# Nanobody replacements at the surface of a MIP18 family-like protein

The surface that this nanobody covered was built around β-strands rich in small and hydrophobic side chains, with a partly charged helix on one side and loops and short helical segments on the other. It belonged to a MIP18 family-like domain-containing protein from Hyphomicrobiales.

Target sequence, possibly one domain of the protein: MSFPARLQIEADIRAALHAVIDPELGFNIVDLGMVYAIGVDDEGAAAIVMTTTTRFCPASGLLQDAVTKRAGAVPGVTAVTVELCYDPPWGPEMMSPEVSAQF

Starting nanobody: EVQLVESGGGLVQPGGSLTLSCAASGFSVILNEMAWYRQAPGKKRELVAGINFLGATEYMDSVKGRFTISRDNAKNSVYLQMNSLRAEDTAVYYCAADDLKYFGDDGEFAYWGQGTLVTVSS

The two are predicted to dock like this:
């Protein structure tokens, strides 16, 4: 897999994650800045590092499952790993300008 | 403030070697895609090498086997080892980092260094 192909798969994953809605704030997790990293290795295995808006988010398991399902459906993805990361902690400054403007 | 600072450029003879360094400050590079670009006079800037947070690497065809990108997350740094240098490698070399925490086109790099000049000449 070449670097340009990996970049396209990573972009396709990011686009697919727009379908995952944070139930606490009602916006997609990409625009909320909850997706910290997307990477695809030479074999098509995707690793996604994401966060939740609070450390005690009761929907974290459902969010991880939804991310796994959406990323796994992207052509070229052979496996998906989702990891929660709270360093740095999420803050409102991570939201897209359009979403941030609604607060 | 996010900064990328390149170093290690200079004048070298054909066939020689150089190591370029890129030190990041204001953010940790552990999750970022990092890349080296170069721009020769009169040419478009081109991707030389890239490395993602999983360690997967890529190289432009003309440098494969001669250049090696690596990262050292403990030093918050990225390197480009350049061996068997040729006159056509003469360019300003730029370090770049993505920022997937914010929206934007995937594959575009949000942070850029000022560049370090590499001159390969007798």
């Amino acid at each position: 897999m070449s670097f340009p192909a990996r970049l396209q798969i990573e972009a396709d994953i990011r686009a697919a994650l727009h379908a995952v809605i944070d139930p606490e704030l009602g916006f997609n997790i990409v625009d909320l800045g909850m997706v910290y990293a997307i990477g695809v290795d030479d074999e098509g295995a995707a690793a996604i590092v994401m966060t939740t808006t609070t450390r005690f988010c009761p929907a974290s398991g459902l969010l991880q499952d939804a991310v796994t399902k959406r990323a796994g459906a992207v052509p070229g993805v052979t496996a998906v790993t989702v990891e929660l990361c709270y360093d740095p902690p999420w803050g409102p400054e991570m939201m897209s300008p359009e979403v941030s403007a609604q607060f | 403030e996010v900064q990328l600072v390149e170093s290690g450029g200079g004048l070298v003879q054909p066939g020689g070697s150089l190591t370029l360094s890129c030190a990041a400050s204001g953010f940790s590079v552990i999750l970022n895609e990092m890349a080296w670009y170069r721009q020769a006079p009169g040419k478009k800037r081109e991707l030389v090498a890239g490395i993602n947070f999983l360690g997967a690497t890529e190289y432009m065809d003309s440098v494969k086997g001669r250049f090696t990108i690596s990262r050292d997350n403990a030093k918050n740094s990225v390197y480009l080892q350049m061996n068997s240098l040729r006159a056509e490698d003469t360019a300003v070399y730029y370090c770049a980092a993505d920022d997937l925490k914010y929206f934007g086109d995937d594959g575009e790099f949000a942070y850029w260094g000022q560049g370090t000049l590499v001159t390969v000449s007798s």

Nothing here was measured: the structures were predicted, and each outcome reflects how a model scored the interface.

Each mutant was made from, and compared with, the parent, meaning the best design up to that point. Replacements are always in the nanobody, whose binding loops are CDR1, CDR2 and CDR3. Numbering is sequential along each chain and follows no antibody scheme.

## Phe53Leu/Glu58Ser

Phe53Leu/Glu58Ser, in CDR2, was predicted to impair binding. In the parent, Phe53 lay across the target's strand residues Ala37, Ile38, Gly39, Ala47 and Val49. Glu58 formed a salt bridge with target Arg6 and a hydrogen bond to the backbone of target Phe3. The mutant could not be placed reliably. Leucine offers less flat surface and serine has no charge, so either loss may have mattered.

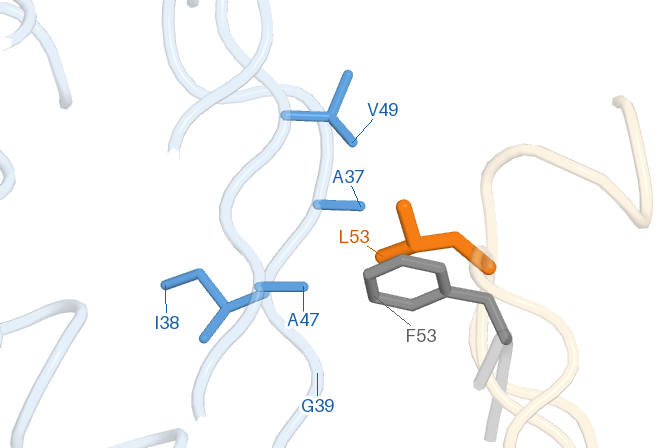
Phe53Leu beside target Ala37, Ile38, Gly39, Ala47 and Val49, with the old side chain gray, the new one orange and target residues blue. Throughout, dashed lines are the polar contacts of just the one model drawn; some don't hold up in repeat predictions, and the text doesn't count them.

## Leu54Ile/Ala56Thr/Phe103Tyr

Computed binding went up with Leu54Ile/Ala56Thr/Phe103Tyr, which became the parent. In CDR2, Ile54 stayed against target Gly39, Val40 and Asp41 but gave up Ala47, while Thr56 added target Asp41 to an existing contact with Arg6. In CDR3, Phe103 had rested on target Ser96 and Pro97. Tyr103 reached target Val30, Asp31, Gly33 and Met94 through Ser96, hydrogen bonding to the backbones of Met94 and Met95. A ring with a polar tip plausibly suited that exposed backbone, although its contribution was not isolated.

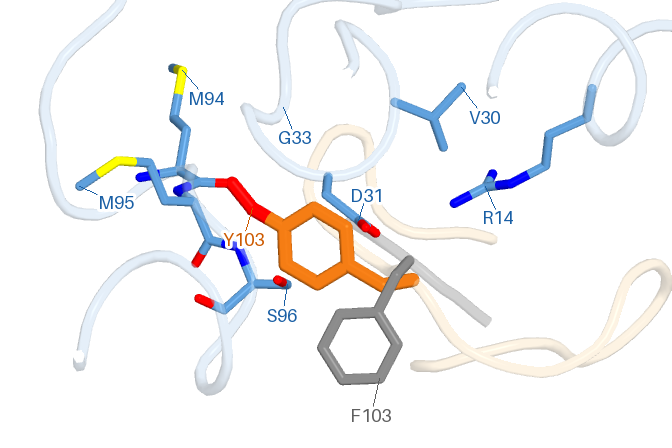
Phe103Tyr among target Val30, Asp31, Gly33, Met94, Met95 and Ser96.

## Phe53Val/Leu100Val

Phe53Val/Leu100Val was far inferior by the score. The parent's Phe53 covered the strand patch, and its CDR3 residue Leu100 leaned on target Tyr36 and Pro88. With both shortened, the model found no convincing arrangement for the complex. Valine preserved the hydrophobic character but may have lacked the reach at one or both sites.

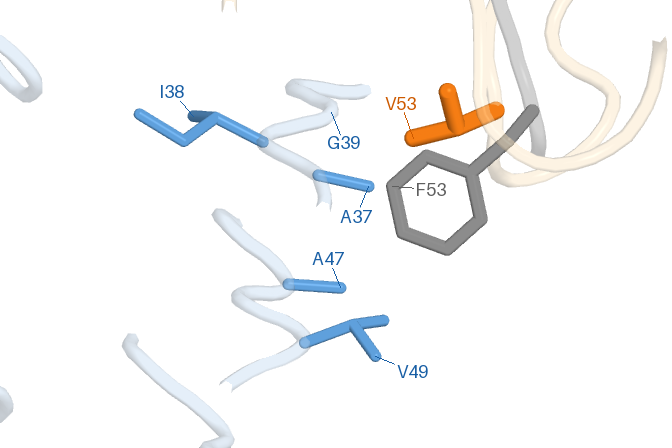
Phe53Val with target Ala37, Ile38, Gly39, Ala47 and Val49.

## Ile54Leu/Tyr102Glu/Tyr103Pro

The Ile54Leu/Tyr102Glu/Tyr103Pro mutant was less likely to bind, by the model. Leu54 regained target Ala47, and Glu102 kept the backbone hydrogen bond that Tyr102 had made to target Arg14. Pro103, however, only grazed target Arg14 and Asp31. The loss of tyrosine's packing and hydrogen bonds seemed the likeliest cost, despite new contacts elsewhere.

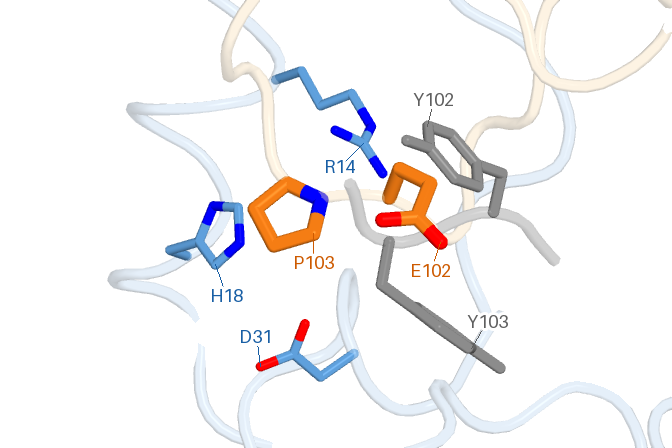
Tyr103Pro and Tyr102Glu near target Arg14, His18 and Asp31, with the parent laid onto the new pose.

## Leu31Asp/Glu33Arg/Thr57Ile

With Leu31Asp/Glu33Arg/Thr57Ile, computed binding went down. In CDR1, Arg33 turned a like-charge encounter with target Glu10 into a salt bridge, which looked favorable. But Leu31 had nestled against target Tyr36, Ala37 and Val49, whereas Asp31 hardly reached Ala37. Position 57 also lost a faint contact with target Arg6. Putting a carboxylate beside a hydrophobic patch probably cost more than the new charge pair returned.

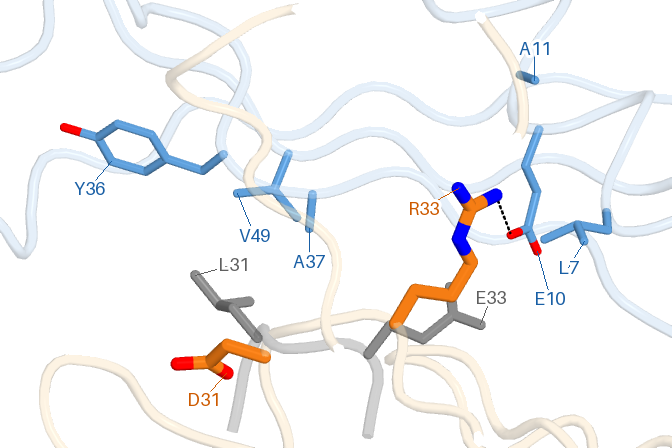
Glu33Arg and Leu31Asp with target Leu7, Glu10, Tyr36, Ala37 and Val49.

## Thr56Tyr/Glu58Gln/Tyr103Gln

Thr56Tyr/Glu58Gln/Tyr103Gln was predicted to impair binding severely. No dependable pose emerged, leaving only the parent's contacts as clues. Tyr56 may have crowded target Arg6 and Asp41, neutral Gln58 could not keep the salt bridge to Arg6, and Gln103 lacked the ring that had lain beside target Val30 and Met94.

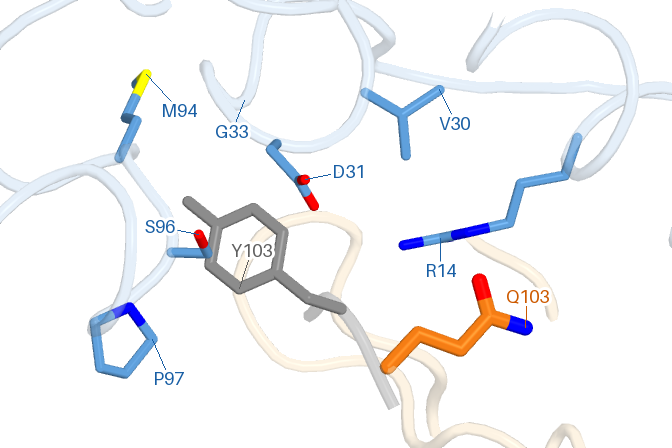
Tyr103Gln near target Val30, Asp31, Met94 and Ser96, with the mutant laid onto the parent's pose.

## Asn52Asp/Leu100Thr

Computed binding fell steeply for Asn52Asp/Leu100Thr. The parent's Asn52, in CDR2, hydrogen bonded to target Glu10 and the backbone of Val40. Aspartate has a similar shape, but it lacks the amide donor and would be expected to repel Glu10. Thr100 meanwhile offered less nonpolar surface to target Tyr36 and Pro88. The mutant's placement was too uncertain to check either explanation.

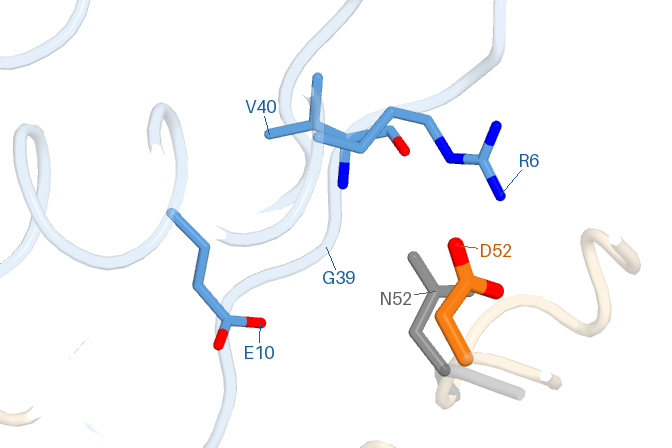
Asn52Asp beside target Arg6, Glu10, Gly39 and Val40.

## Leu100Glu/Lys101Thr

The CDR3 mutant Leu100Glu/Lys101Thr was inferior by the score. Leu100 had contacted target Tyr36 and Pro88, and Lys101 had lain against target Met94. Neither new residue held a consistent contact, and the nanobody shifted. Lysine's long carbon chain can serve as a packing surface, so both replacements may have removed hydrophobic contact.

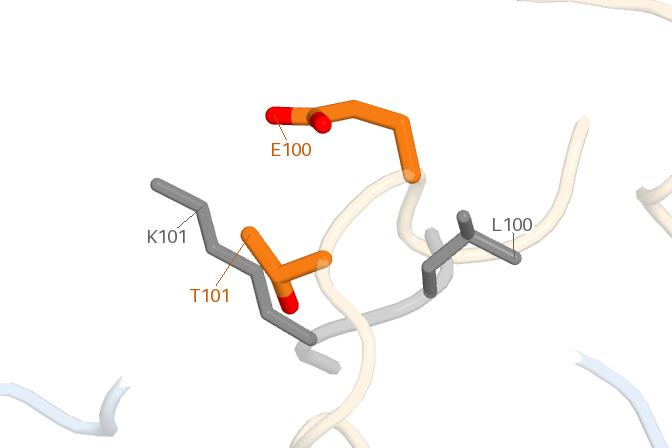
Leu100Glu and Lys101Thr, with the parent laid onto the new pose and no target residue close enough to draw.

## Ile30Arg/Leu100Gly

Ile30Arg/Leu100Gly was predicted to improve binding and was carried forward. In CDR1, Ile30 had lacked a stable partner, while Arg30 brushed target Cys85 and Asp87. Gly100 traded leucine's packing for a light touch on target Val35 and Tyr36, and Lys101 left target Met94. In exchange, Tyr102 settled against target Arg14, Val35 and Ala37. Glycine may have let CDR3 rearrange, or arginine may have suited the acidic neighborhood; the effects were not separated.

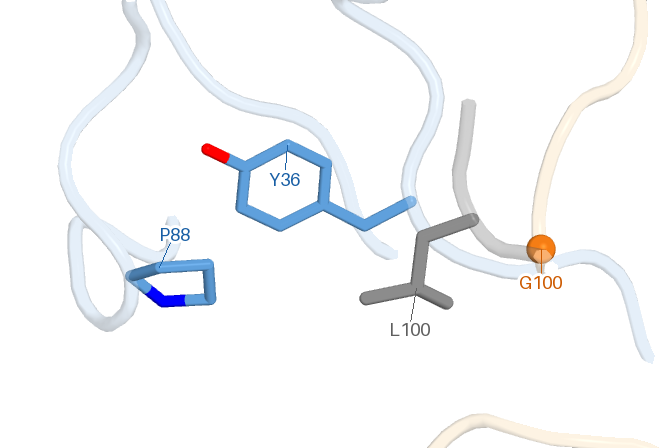
Leu100Gly beside target Tyr36 and Pro88.

## Glu33Lys/Thr56Ile/Tyr103Asn

By the model, Glu33Lys/Thr56Ile/Tyr103Asn was much less likely to bind. Lys33 removed the like charge near target Glu10 but formed no salt bridge. Ile56 still touched target Arg6 and Asp41, yet lost threonine's hydrogen bond to the Val40 backbone, presumably for want of a hydroxyl. Asn103 exchanged the ring's packing for a backbone hydrogen bond to target Arg14. The pose moved, and Tyr102 lost its recently gained contacts.

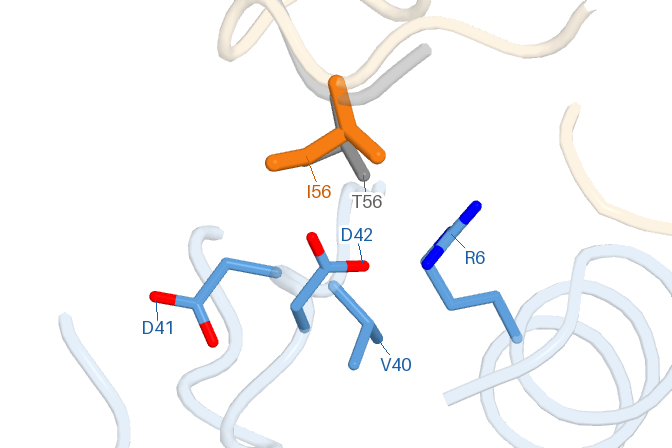
Thr56Ile with target Arg6, Val40, Asp41 and Asp42.

## Leu31Asn/Tyr103Leu

Leu31Asn/Tyr103Leu lowered computed binding. Polar Asn31 lost target Val49 and only skimmed Tyr36 and Ala37. Tyr103 had covered target Asp31 and Met95 through Pro97, whereas Leu103 made just a glancing contact with target Arg14. Loosening these two separate footholds may explain why the nanobody changed position.

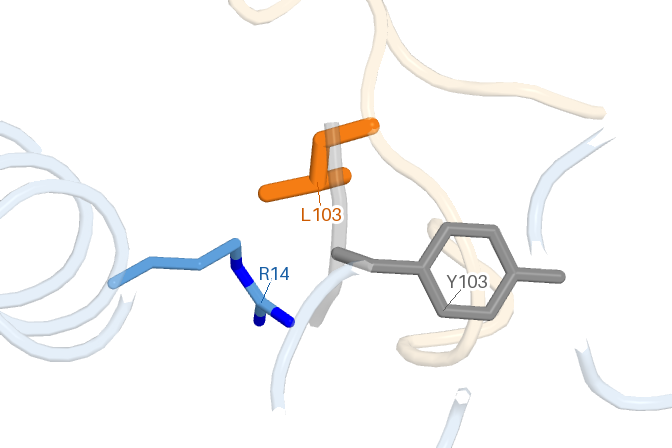
Tyr103Leu near target Arg14, with the parent laid onto the new pose.

## Leu31Met/Glu58Leu

By the score, Leu31Met/Glu58Leu was inferior to the parent. Met31 kept target Val49 but lost Tyr36 and Ala37, suggesting that a flexible, unbranched chain fitted less well. Leu58 still met target Phe3, but gave up the salt bridge with Arg6. Removing the like-charge pairing with target Asp42 apparently did not compensate.

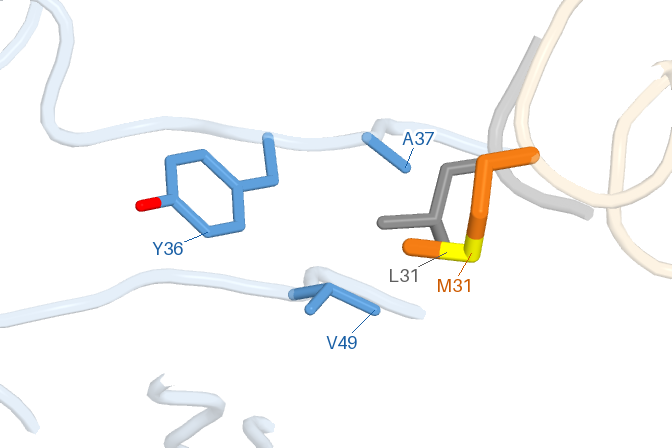
Leu31Met beside target Tyr36, Ala37 and Val49.

## Phe53Val/Tyr103Val/Asp106Glu

Phe53Val/Tyr103Val/Asp106Glu sent computed binding sharply down. Of the strand patch once under Phe53, Val53 retained only target Ala37, and Val103 kept none of tyrosine's contacts. Asp106, in CDR3, had formed a salt bridge with target Arg14, which Glu106 did not reproduce in the altered pose despite having the same charge. Any of these losses could have contributed.

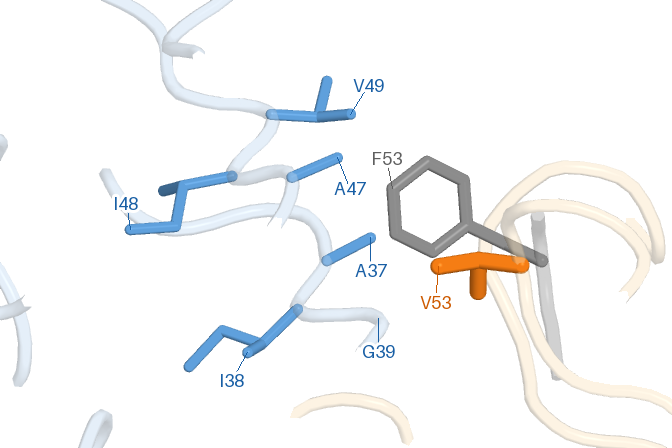
Phe53Val with target Ala37 through Gly39 and Ala47 through Val49.

## Ile54Thr/Thr56Lys

The model made Ile54Thr/Thr56Lys far less likely to bind. In the parent, these residues together spanned target Gly39 through Asp41, with Thr56 also touching target Arg6. The mutant had no trustworthy pose. Thr54 reduced the nonpolar surface, while Lys56 removed a short hydrogen-bonding side chain and may have been repelled by the arginine.

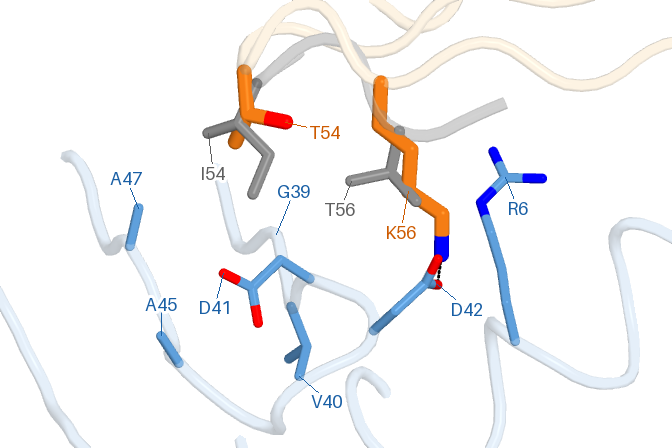
Thr56Lys and Ile54Thr near target Arg6, Gly39, Val40, Asp41 and Asp42.

## Asn52Met/Thr56His/Tyr103Leu

Asn52Met/Thr56His/Tyr103Leu was predicted to impair binding greatly. The parent's Asn52 and Thr56 both hydrogen bonded to the backbone of target Val40, and Asn52 also engaged target Glu10. Methionine cannot stand in for an amide, histidine is bulkier than threonine, and leucine lacks the ring that lay near target Ser96. These remained possible causes only, since the model could not settle on a complex.

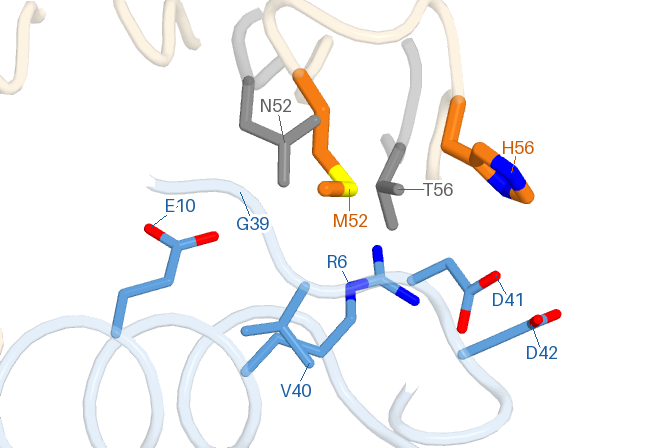
Asn52Met and Thr56His with target Arg6, Glu10, Val40 and Asp41.

## Ile54Trp/Gly100Leu/Tyr103Met

The Ile54Trp/Gly100Leu/Tyr103Met mutant was greatly inferior by the score. Ile54 had followed target Gly39 through Asp41, but Trp54 occupied the patch that Phe53 covered in the parent. Leu100 gained packing at target Val35 through Ala37, and Met103 left tyrosine's site for target Arg14. Meanwhile, Leu31 lost target Tyr36, Ala37 and Val49. The large indole may have pushed the nanobody out of register, so that new contacts came at the expense of established ones.

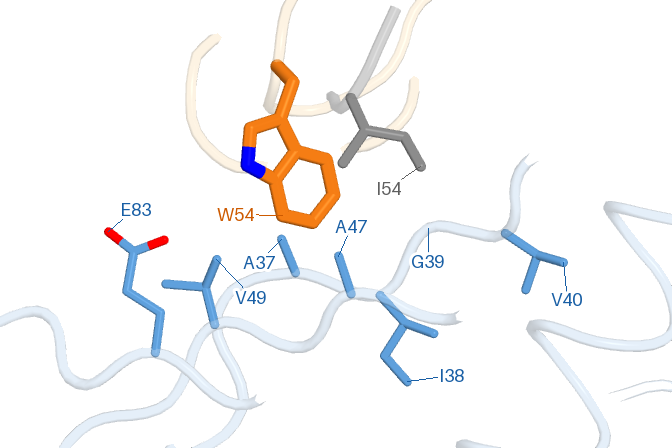
Ile54Trp among target Ala37 through Val40, Ala47 and Val49.

## Leu31Ile/Gly100Val/Gly104Ser

Leu31Ile/Gly100Val/Gly104Ser was superior by the score and became the parent. Ile31 kept target Tyr36 and Val49, though not Ala37. Val100 sat against target Tyr36 and Pro88, where glycine had offered little, and Ser104, like Gly104, scarcely reached target Arg14.

Elsewhere, Arg30 gained a salt bridge with target Glu83, Lys101 met target Pro88 and Met94, and Glu33 was no longer close to target Glu10. Together these changes may have outweighed the loss of Glu58's salt bridge and of Tyr102's contact with target Arg14.

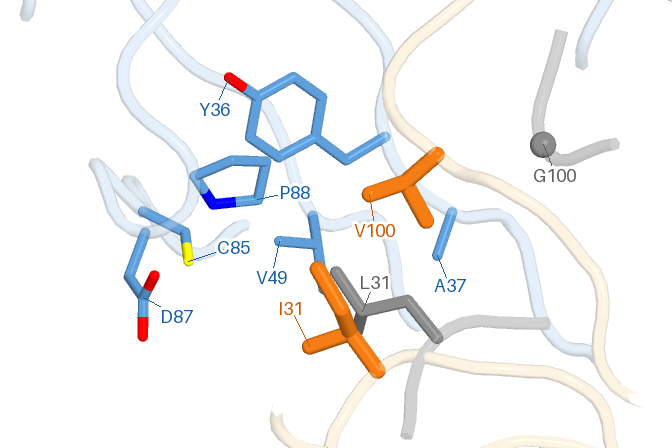
Leu31Ile and Gly100Val with target Tyr36, Ala37, Val49 and Pro88.

## Thr56Asp/Tyr103His

Computed binding dropped a long way with Thr56Asp/Tyr103His. Asp56 formed a salt bridge with target Arg6 but lost the hydrogen bond to Val40 and the contact with Asp41. His103 found no lasting partner, whereas Tyr103 had engaged target Val30, Asp31, Met94 and Ser96. The nanobody's Tyr102 moved onto much of that site, apparently without making up the loss.

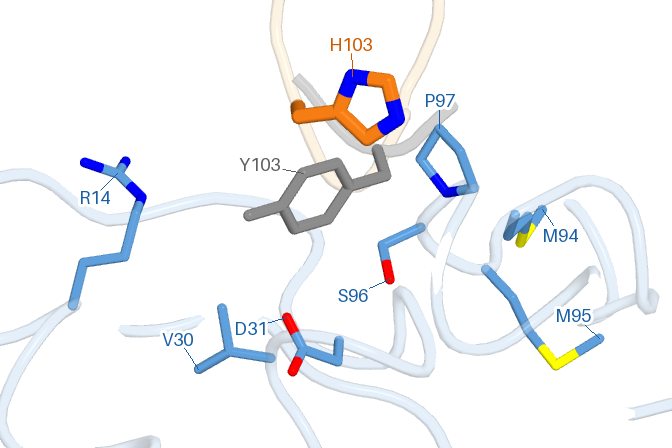
Tyr103His near target Val30, Asp31 and Met94 through Pro97.

## The final design

The best design overall came from Leu31Ile/Gly100Val/Gly104Ser. It was far superior to the start by the score, and its interface was predicted with confidence. Relative to the start, it carried Ile30Arg/Leu31Ile/Leu54Ile/Ala56Thr/Leu100Val/Phe103Tyr/Gly104Ser.

Final nanobody: EVQLVESGGGLVQPGGSLTLSCAASGFSVRINEMAWYRQAPGKKRELVAGINFIGTTEYMDSVKGRFTISRDNAKNSVYLQMNSLRAEDTAVYYCAADDVKYYSDDGEFAYWGQGTLVTVSS

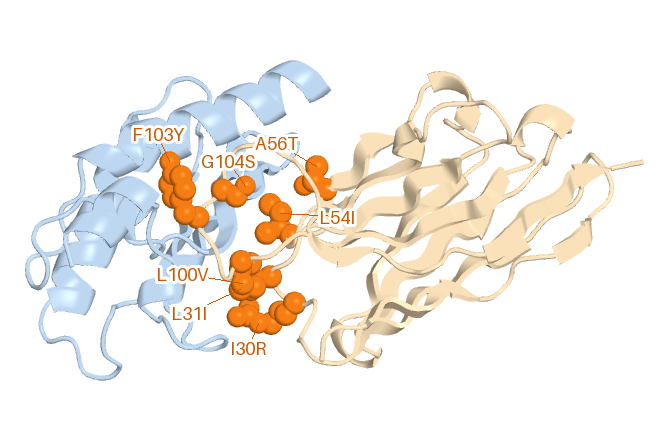
The whole final complex, with the target pale blue, the nanobody pale orange and side chains that differ from the start as orange spheres.

## What this target wants from a binder

Every mutant combined replacements, so preferences at single positions are inferences. On the strands, the predictions favored a broad aromatic Phe53 over target Ala37 through Gly39, Ala47 and Val49, flanked by branched hydrophobic residues at nanobody positions 31 and 54. Near the backbone of target Val40, they favored small, neutral residues able to hydrogen bond, namely Asn52 and Thr56.

In CDR3, they favored Tyr103 against target Val30, Asp31 and the segment around Met94; every mutant that replaced this tyrosine scored lower. Position 100 was more permissive, with glycine and valine each appearing in an improved design and valine contacting target Tyr36 and Pro88. At the edges, the best model paired Arg30 with target Glu83 and kept Glu58 against target Phe3.

The predictions disfavored mutants that shrank Phe53, put bulky residues at 54 or 56, charged 52 or 56, or placed polar side chains at 31 or 100. A new salt bridge did not rescue computed binding in mutants that also gave up central packing or backbone hydrogen bonds.